Interviewer: The target is a SnoaL-like protein from Pseudonocardiaceae: MVDPTRERPSASEVSDRIALRELVDSYAHVLDNRLQKQFGTLFCAEGRLVVPHPAGGDRPKLVFDGGDGWARAFALLAPFTATVHFVGNHLVSISGDDATGETYCLAHELYDHDGAGRMSVRCVRYTDTYLRVADKWFFHTRELTTAWISDQALIPSRPVPFRSV

The starting nanobody, numbered sequentially along its chain, is: QVQLVESGGGLVQVGGSLRLSCVVSGSISSFLTIGWYRQAPGKRREMVADITIGDIINYAGSVKGRFTISRDNAKKTSYLQMNNVKPEDTGVYYCRLDGPRVYWGQGTQVTVSS

Predicted complex (target, then binder):
């Protein structure tokens, strides 16, 4: 929980907050550039990703973790020709080597439908726990909640995918 | 156009078996979830089974252990194997495809007779 009356943060706390923001940005970057081999490295050893079932309804959320789990999570991107996960509103509470937080995401998901381009925009809330191990922050649990989805036509053009450098 | 066509429905005796098929046709390169729903007369349509990319399977409690969902990606087909059928399994069975969009088939009737 953010405390607007808090004192000036220490240099160590500033470093942690920057690292945690970079971690959430890295998650979006890894997905959008299809860096599958790097995905699991964002999570600690016991790390978990919890996502809504694609078909919705009363189905339990999908849970992905180590081993083949990260590749199976990445398969959820398969229908999309391109994605942009635009993240913001990152609020974090840090306690020693543990942290909890929230991140908003507008997930732009492009796909082809009957020869025409379309875009879904999924409003997602991430609820996260984080763990610092050997001076590096990782996701411990990242849980997604979808608030709403919109869908629209695209102007006929070829999107420019983001590339890893 | 993307189309889903169910087949394999019909009359089956209590305790018997039936296999439903759903063939996906049209311009679609991939999907997240394909599944089966059913609707009995006077009741709401309910999920029976689905299979999600990455081979994650979910069953309704009422069919777990009796029904098996599978898919053949090369044939763009999902199967629902119905074993040890009961009178409450009677209804119209619909195939549903979830990806960026949702598609439904027109349904196939299953009638369980005593």

Designer: Every structure here is predicted, and each verdict on binding is computed from the modelled interface rather than measured.

Interviewer: The first mutant has T52V and I53L in CDR2. T52 hydrogen-bonds to target H53 and touches P54, while I53 rests against the target's helical A75 and L76. What happens?

Designer: The pair is predicted to be beneficial and becomes the parent, the design that new mutants build on. V52 lies against target H53 and P54, and L53 adds target F64. Binder D50 takes up hydrogen bonding to H53 and binder D55 forms a salt bridge with target R72, though T33 and I56 each lose a contact. Better hydrophobic fit may contribute, but neither substitution can be credited alone.

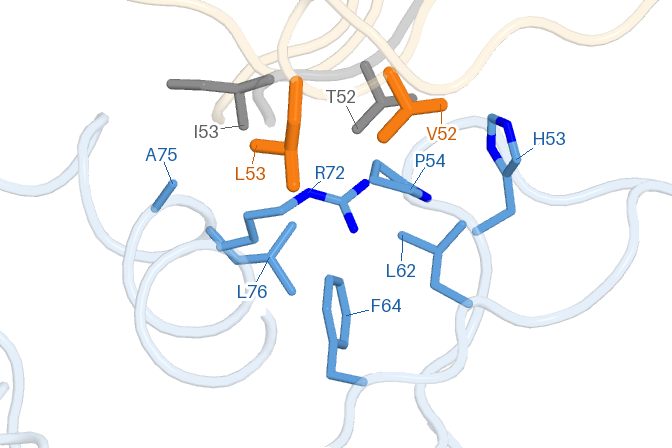
T52V and I53L are shown near target H53, P54, F64 and L76, with old side chains gray, new ones orange and target residues blue. The close-ups each come from a single predicted structure, whose polar contacts are dashed; the discussion ignores those that don't recur across predictions.

Interviewer: What about S30I with L32F in CDR1? S30 hydrogen-bonds to the backbone of target A78, and L32 sits against target P54, L76 and P79.

Designer: That is a large predicted loss. I30 touches target A78 and P79 but has no hydroxyl for the hydrogen bond, while F32 adds target F80. The missing bond or the combined bulk could be responsible.

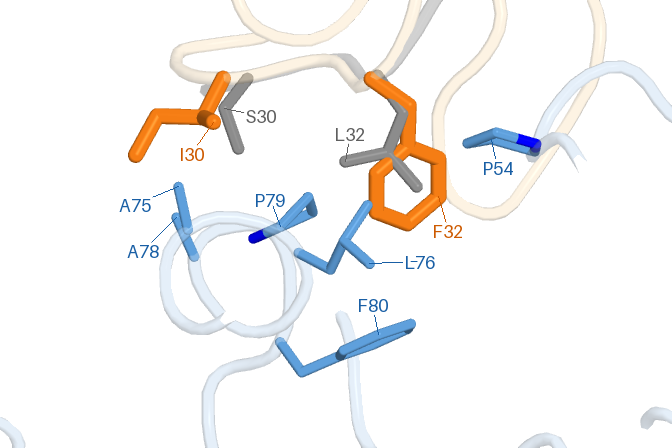
S30I and L32F appear beside target P54, A78, P79 and F80.

Interviewer: In CDR3, D98 touches target A55. R101 lies against target Y111 and H113, near R118, and pairs with D151. How do D98N and R101K fare?

Designer: They are predicted to be neutral, so the parent stays. N98 adds a hydrogen bond to the backbone of target P54, and K101 keeps the ring contacts and salt bridge. Both probably preserve what matters locally.

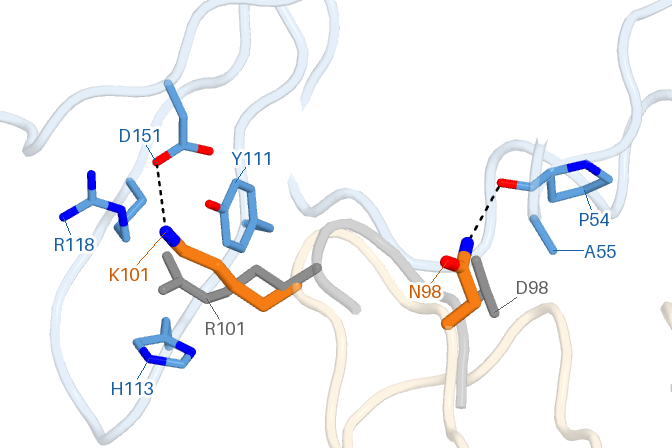
D98N and R101K are drawn with target A55, Y111, H113 and D151.

Interviewer: Suppose L32F comes with T33L. L32 meets target P54, L76 and P79, while T33 only grazes the target loop from H53 to A55.

Designer: The prediction hardly moves, and neither is kept. F32 has leucine's partners, and L33 reaches target A55 as binder D98 leaves it. The substitutions may each do little, or they may cancel.

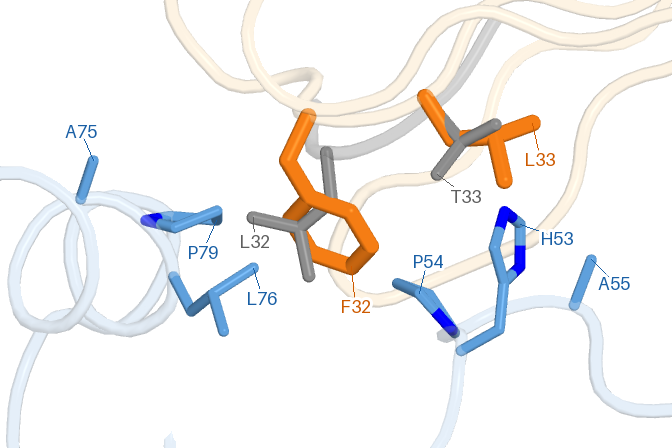
L32F and T33L are shown with target P54, A55, L76 and P79.

Interviewer: And L32V alone, shortening the side chain that meets target P54, L76 and P79?

Designer: It is neutral in silico and is set aside. Of those partners V32 retains only P79, which suggests that leucine's full reach is dispensable here.

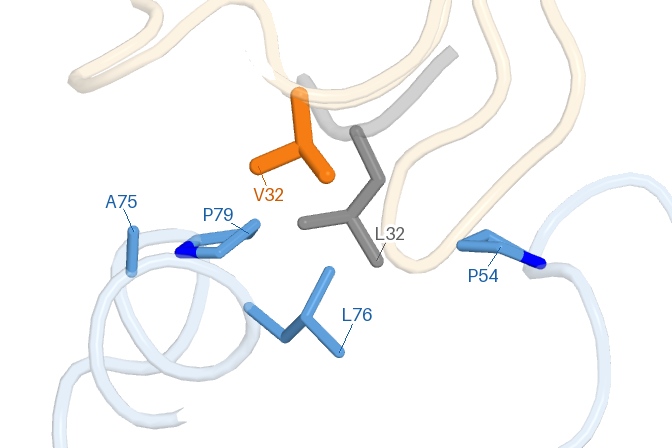
L32V appears among target P54, A75, L76 and P79.

Interviewer: What does T33L do by itself, where threonine just brushes target H53, P54 and A55?

Designer: It outperforms the parent in silico and is carried forward. The longer, nonpolar side chain settles against target A55, probably covering that loop better. Target H113 also switches its hydrogen bond from binder Y103 to R101. In hindsight, L32F seems to cancel this benefit when the two are paired.

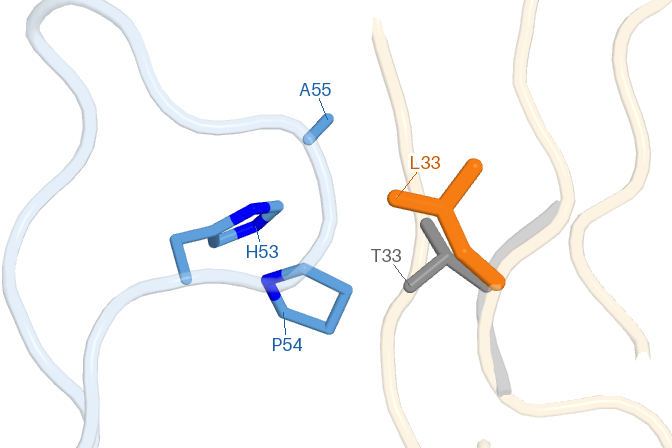
T33L is shown beside target H53, P54 and A55.

Interviewer: Next come L53I and I56Y in CDR2. L53 contacts target F64, A75 and L76, and I56 touches target L62.

Designer: This mutant underperforms in silico. Y56 reaches target L62, F64 and the V63 backbone, but I53 keeps only A75, and the salt bridge from binder D55 to target R72 disappears. Isoleucine branches closer to the backbone and may fit this patch less well, though the tyrosine could share the blame.

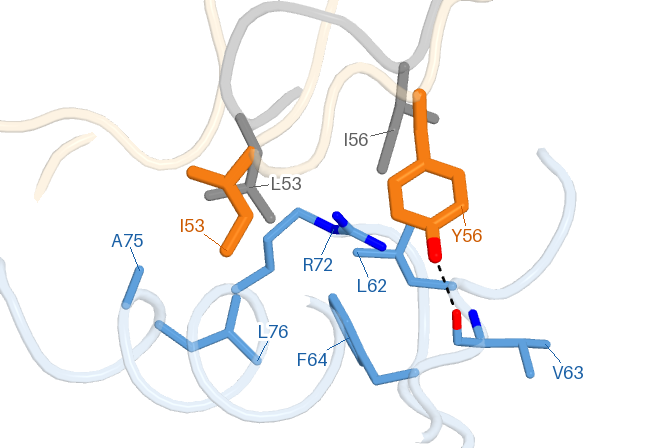
L53I and I56Y are drawn with target L62, V63, F64 and A75.

Interviewer: What if L53I, at that same patch, is paired with P100Y? The CDR3 proline nestles against target P79, F80 and Y111.

Designer: The pair is predicted to be strongly deleterious. I53 now touches target L62, F64, R72 and L76. Y100 meets target Y111 and H113 and hydrogen-bonds to the D112 backbone, but leaves P79 and F80. Vacating that nonpolar spot may be costly, although its effect isn't isolated.

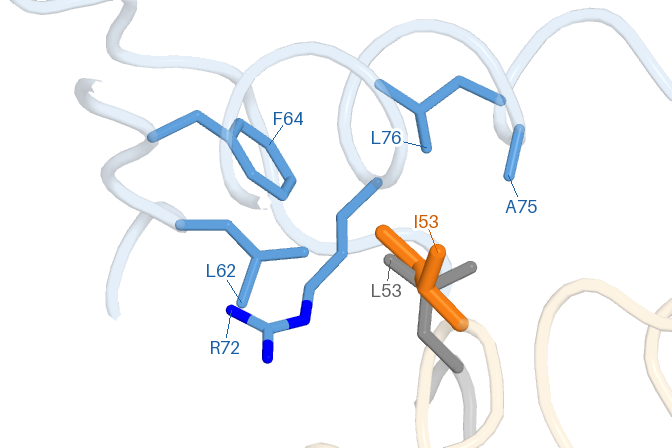
L53I is shown with target L62, F64, R72 and L76.

Interviewer: How about L53G with R101P? L53 spans target F64, A75 and L76, while R101 rests on target Y111 and hydrogen-bonds to H113.

Designer: The result is a predicted loss. G53 scarcely reaches L76, and P101 keeps both ring contacts without the hydrogen bond. Binder L33 and R96 also leave target A55. Either the missing leucine or a constrained, less positive CDR3 could account for it.

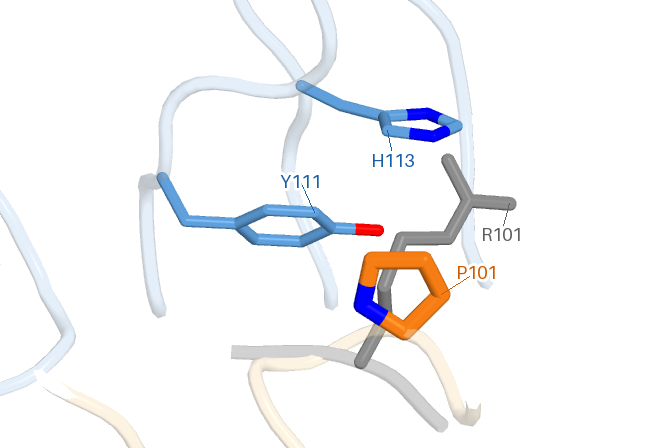
R101P appears next to target Y111 and H113.

Interviewer: D50 in CDR2 forms a salt bridge with target R59. What follows from D50Q?

Designer: It underperforms by a wide margin in silico. Uncharged glutamine makes almost no contact with target H53, A55 or R59, and binder M47 loses R59 too. As a lone substitution, it points to the charge pair as an anchor.

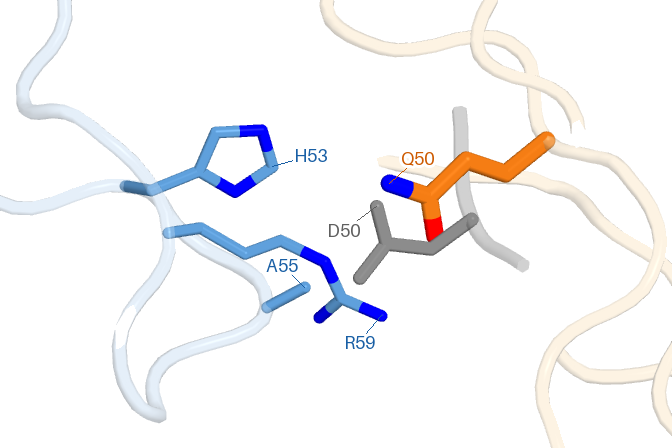
D50Q is drawn with target H53, A55 and R59.

Interviewer: Binder N58, also in CDR2, hydrogen-bonds to target H53 and leans on R59. What of N58F?

Designer: It is predicted to be neutral, leaving the parent in place. The ring lies against target R59 and P60, perhaps making up for the lost hydrogen bond with added surface.

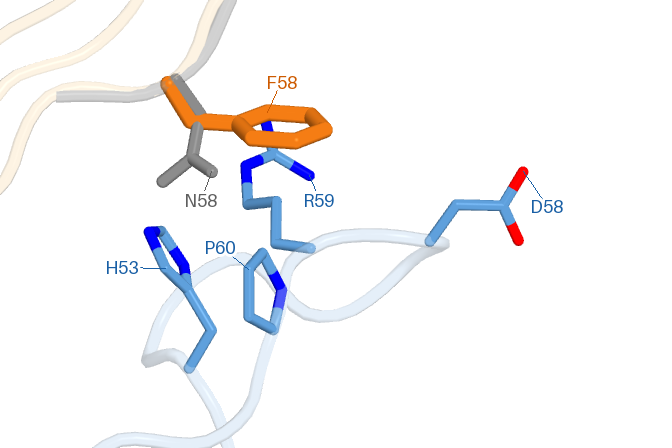
N58F is shown near target H53, R59 and P60.

Interviewer: Take D50E with P100I, changing both the partner of target R59 and the proline against target P79, F80 and Y111.

Designer: Together they give a large predicted loss. E50 keeps the salt bridge and hydrogen-bonds to target H53, and I100 keeps proline's partners, so their own contacts don't explain it. Binder L33, V52 and I56 lose contacts, hinting that the larger side chains disturb the surrounding fit.

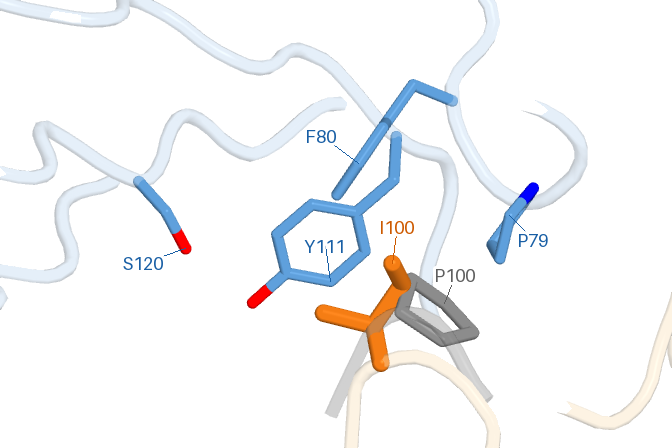
P100I appears with target P79, F80, Y111 and S120.

Interviewer: Now L32V comes with N58S. In this parent, L32 touches target L76 and P79, and N58 engages target H53 and R59.

Designer: That is a predicted gain, and it becomes the parent. V32 contacts target P54 as well as L76 and P79. S58 hardly meets target R59, and framework Y37 and M47 lose their contacts with it, so the contacts offer no clear explanation. L32V alone is neutral in an earlier parent, so the serine or the changed surroundings may matter.

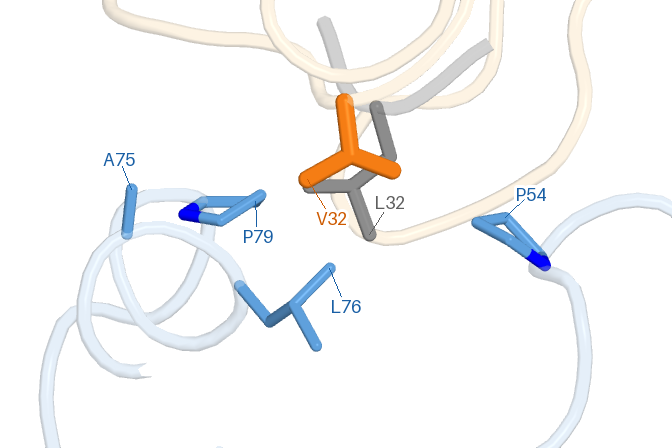
L32V is drawn beside target P54, L76 and P79.

Interviewer: What about S30L and S58K? S30 hydrogen-bonds to the target's A78 backbone, and S58 sits at the fringe of target R59.

Designer: They are predicted to be strongly deleterious. L30 touches A78 without the bond, and K58 brings a positive charge against R59. Repulsion and the lost bond are both plausible causes.

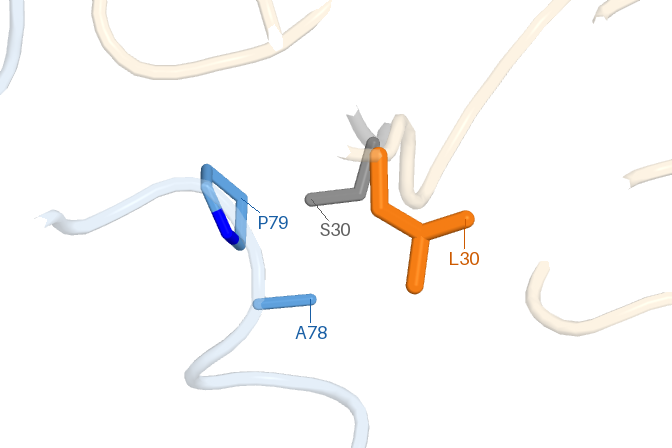
S30L is shown with target A78 and P79.

Interviewer: And L53G on its own, at the patch formed by target F64, A75 and L76?

Designer: It underperforms in silico. Glycine has no lasting contact with the target, and binder I56 shifting from target R72 to F64 apparently fails to compensate. This supports a role for leucine in covering that hydrophobic surface.

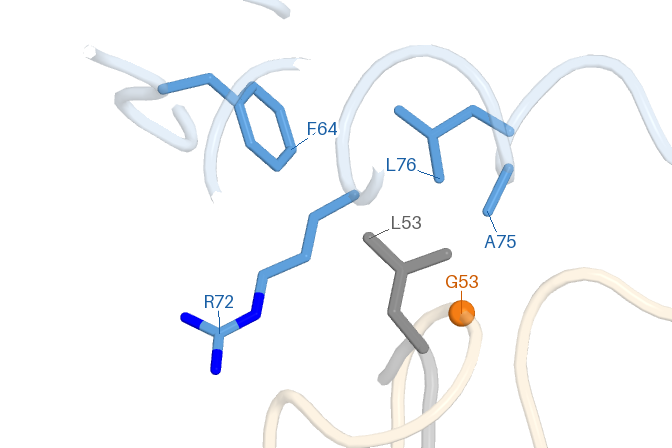
L53G appears among target F64, R72, A75 and L76.

Interviewer: Consider S30G with I56V. S30 has its bond to target A78, and I56 now rests against target R72.

Designer: The pair is neutral in silico and isn't kept. Both residues largely withdraw from the target, while binder Q1 and R101 gain hydrogen bonds to target D114 and Y111, respectively. The serine's bond therefore looks dispensable, and any harm from S30I or S30L more likely comes from bulk.

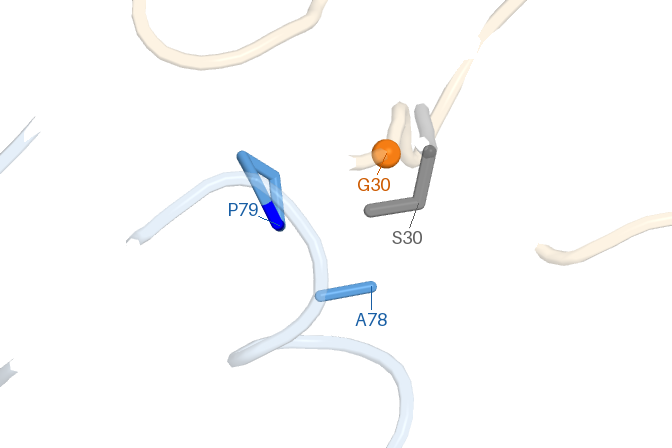
S30G is drawn near target A78 and P79.

Interviewer: R96 in CDR3 touches target A55. What does R96T do?

Designer: It is predicted to be deleterious. T96 makes no consistent target contact, and binder R101 loses its hydrogen bond to target H113. Arginine's length may both reach the target loop and help position CDR3.

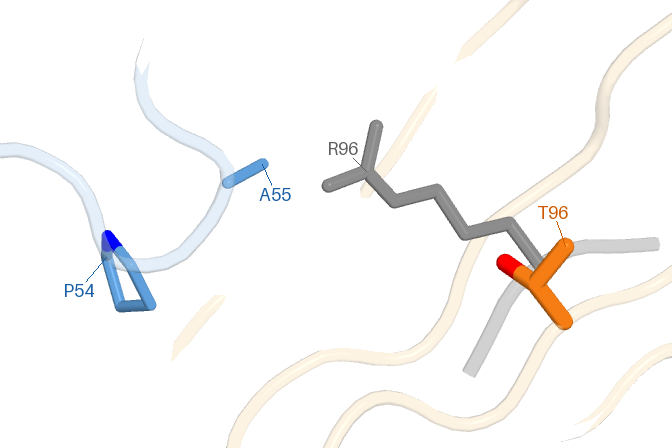
R96T is shown beside target P54 and A55.

Interviewer: R101 lies against target Y111 and H113, hydrogen-bonding to the latter, with the target's positive R118 nearby. How does R101D fare?

Designer: The predicted loss is large, even though it removes a like-charge pairing. D101 keeps both ring contacts and the hydrogen bond, so those don't explain it. Binder S30, V32 and I56 lose interactions elsewhere. An acid might be unwelcome near target D151, which pairs with arginine or lysine here in some models.

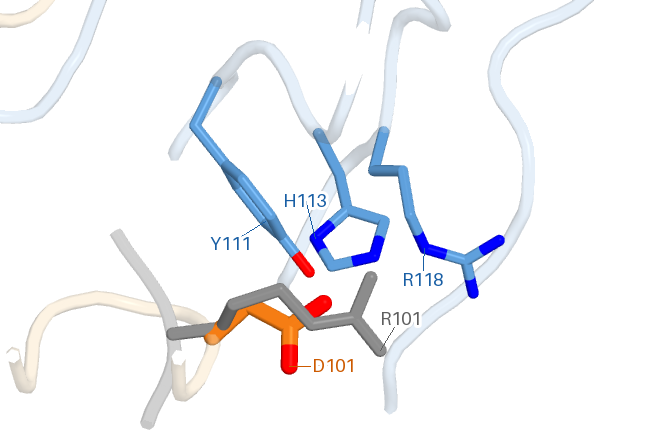
R101D appears with target Y111, H113 and R118.

Interviewer: Which design comes out best overall?

Designer: The parent carrying L32V, T33L, T52V, I53L and N58S far outperforms the start in silico, with a confidently predicted interface. Its sequence is: QVQLVESGGGLVQVGGSLRLSCVVSGSISSFVLIGWYRQAPGKRREMVADIVLGDIISYAGSVKGRFTISRDNAKKTSYLQMNNVKPEDTGVYYCRLDGPRVYWGQGTQVTVSS

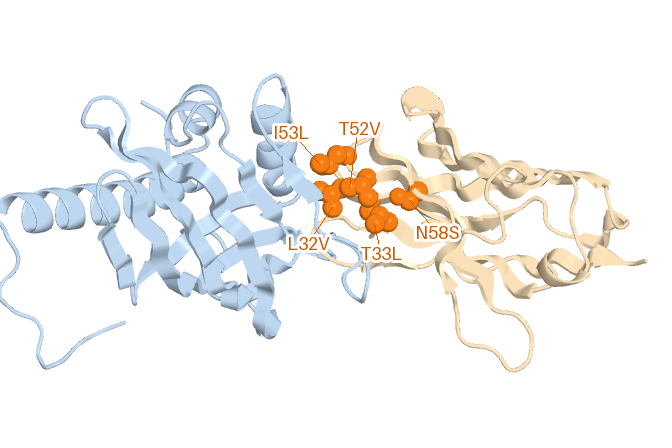
The final complex shows the target in pale blue and the binder in pale orange, with side chains that differ from the start as orange spheres.

Interviewer: What does this target want from a binder?

Designer: The predictions favor moderately sized nonpolar side chains across its helix and loops: leucine at binder position 53 against target F64, A75 and L76, and leucine at 33 against target A55. Valines at 32 and 52 meet target P54, though each brings a gain only as part of a pair. Proline at 100 fits target P79, F80 and Y111, and both double mutants that replace it fare poorly.

Around these, they favor aspartate at 50 to pair with target R59, arginine at 96 to reach target A55, and a long positive side chain at 101 along target Y111 and H113. Small residues suit position 30, and 58 accepts serine, asparagine or phenylalanine.

They argue against neutralizing 50, stripping the side chain from 53, shortening 96 or making 101 acidic. On the less certain evidence of paired substitutions, they also disfavor bulk at 30, phenylalanine at 32, a longer acid at 50 and a positive charge at 58 beside target R59.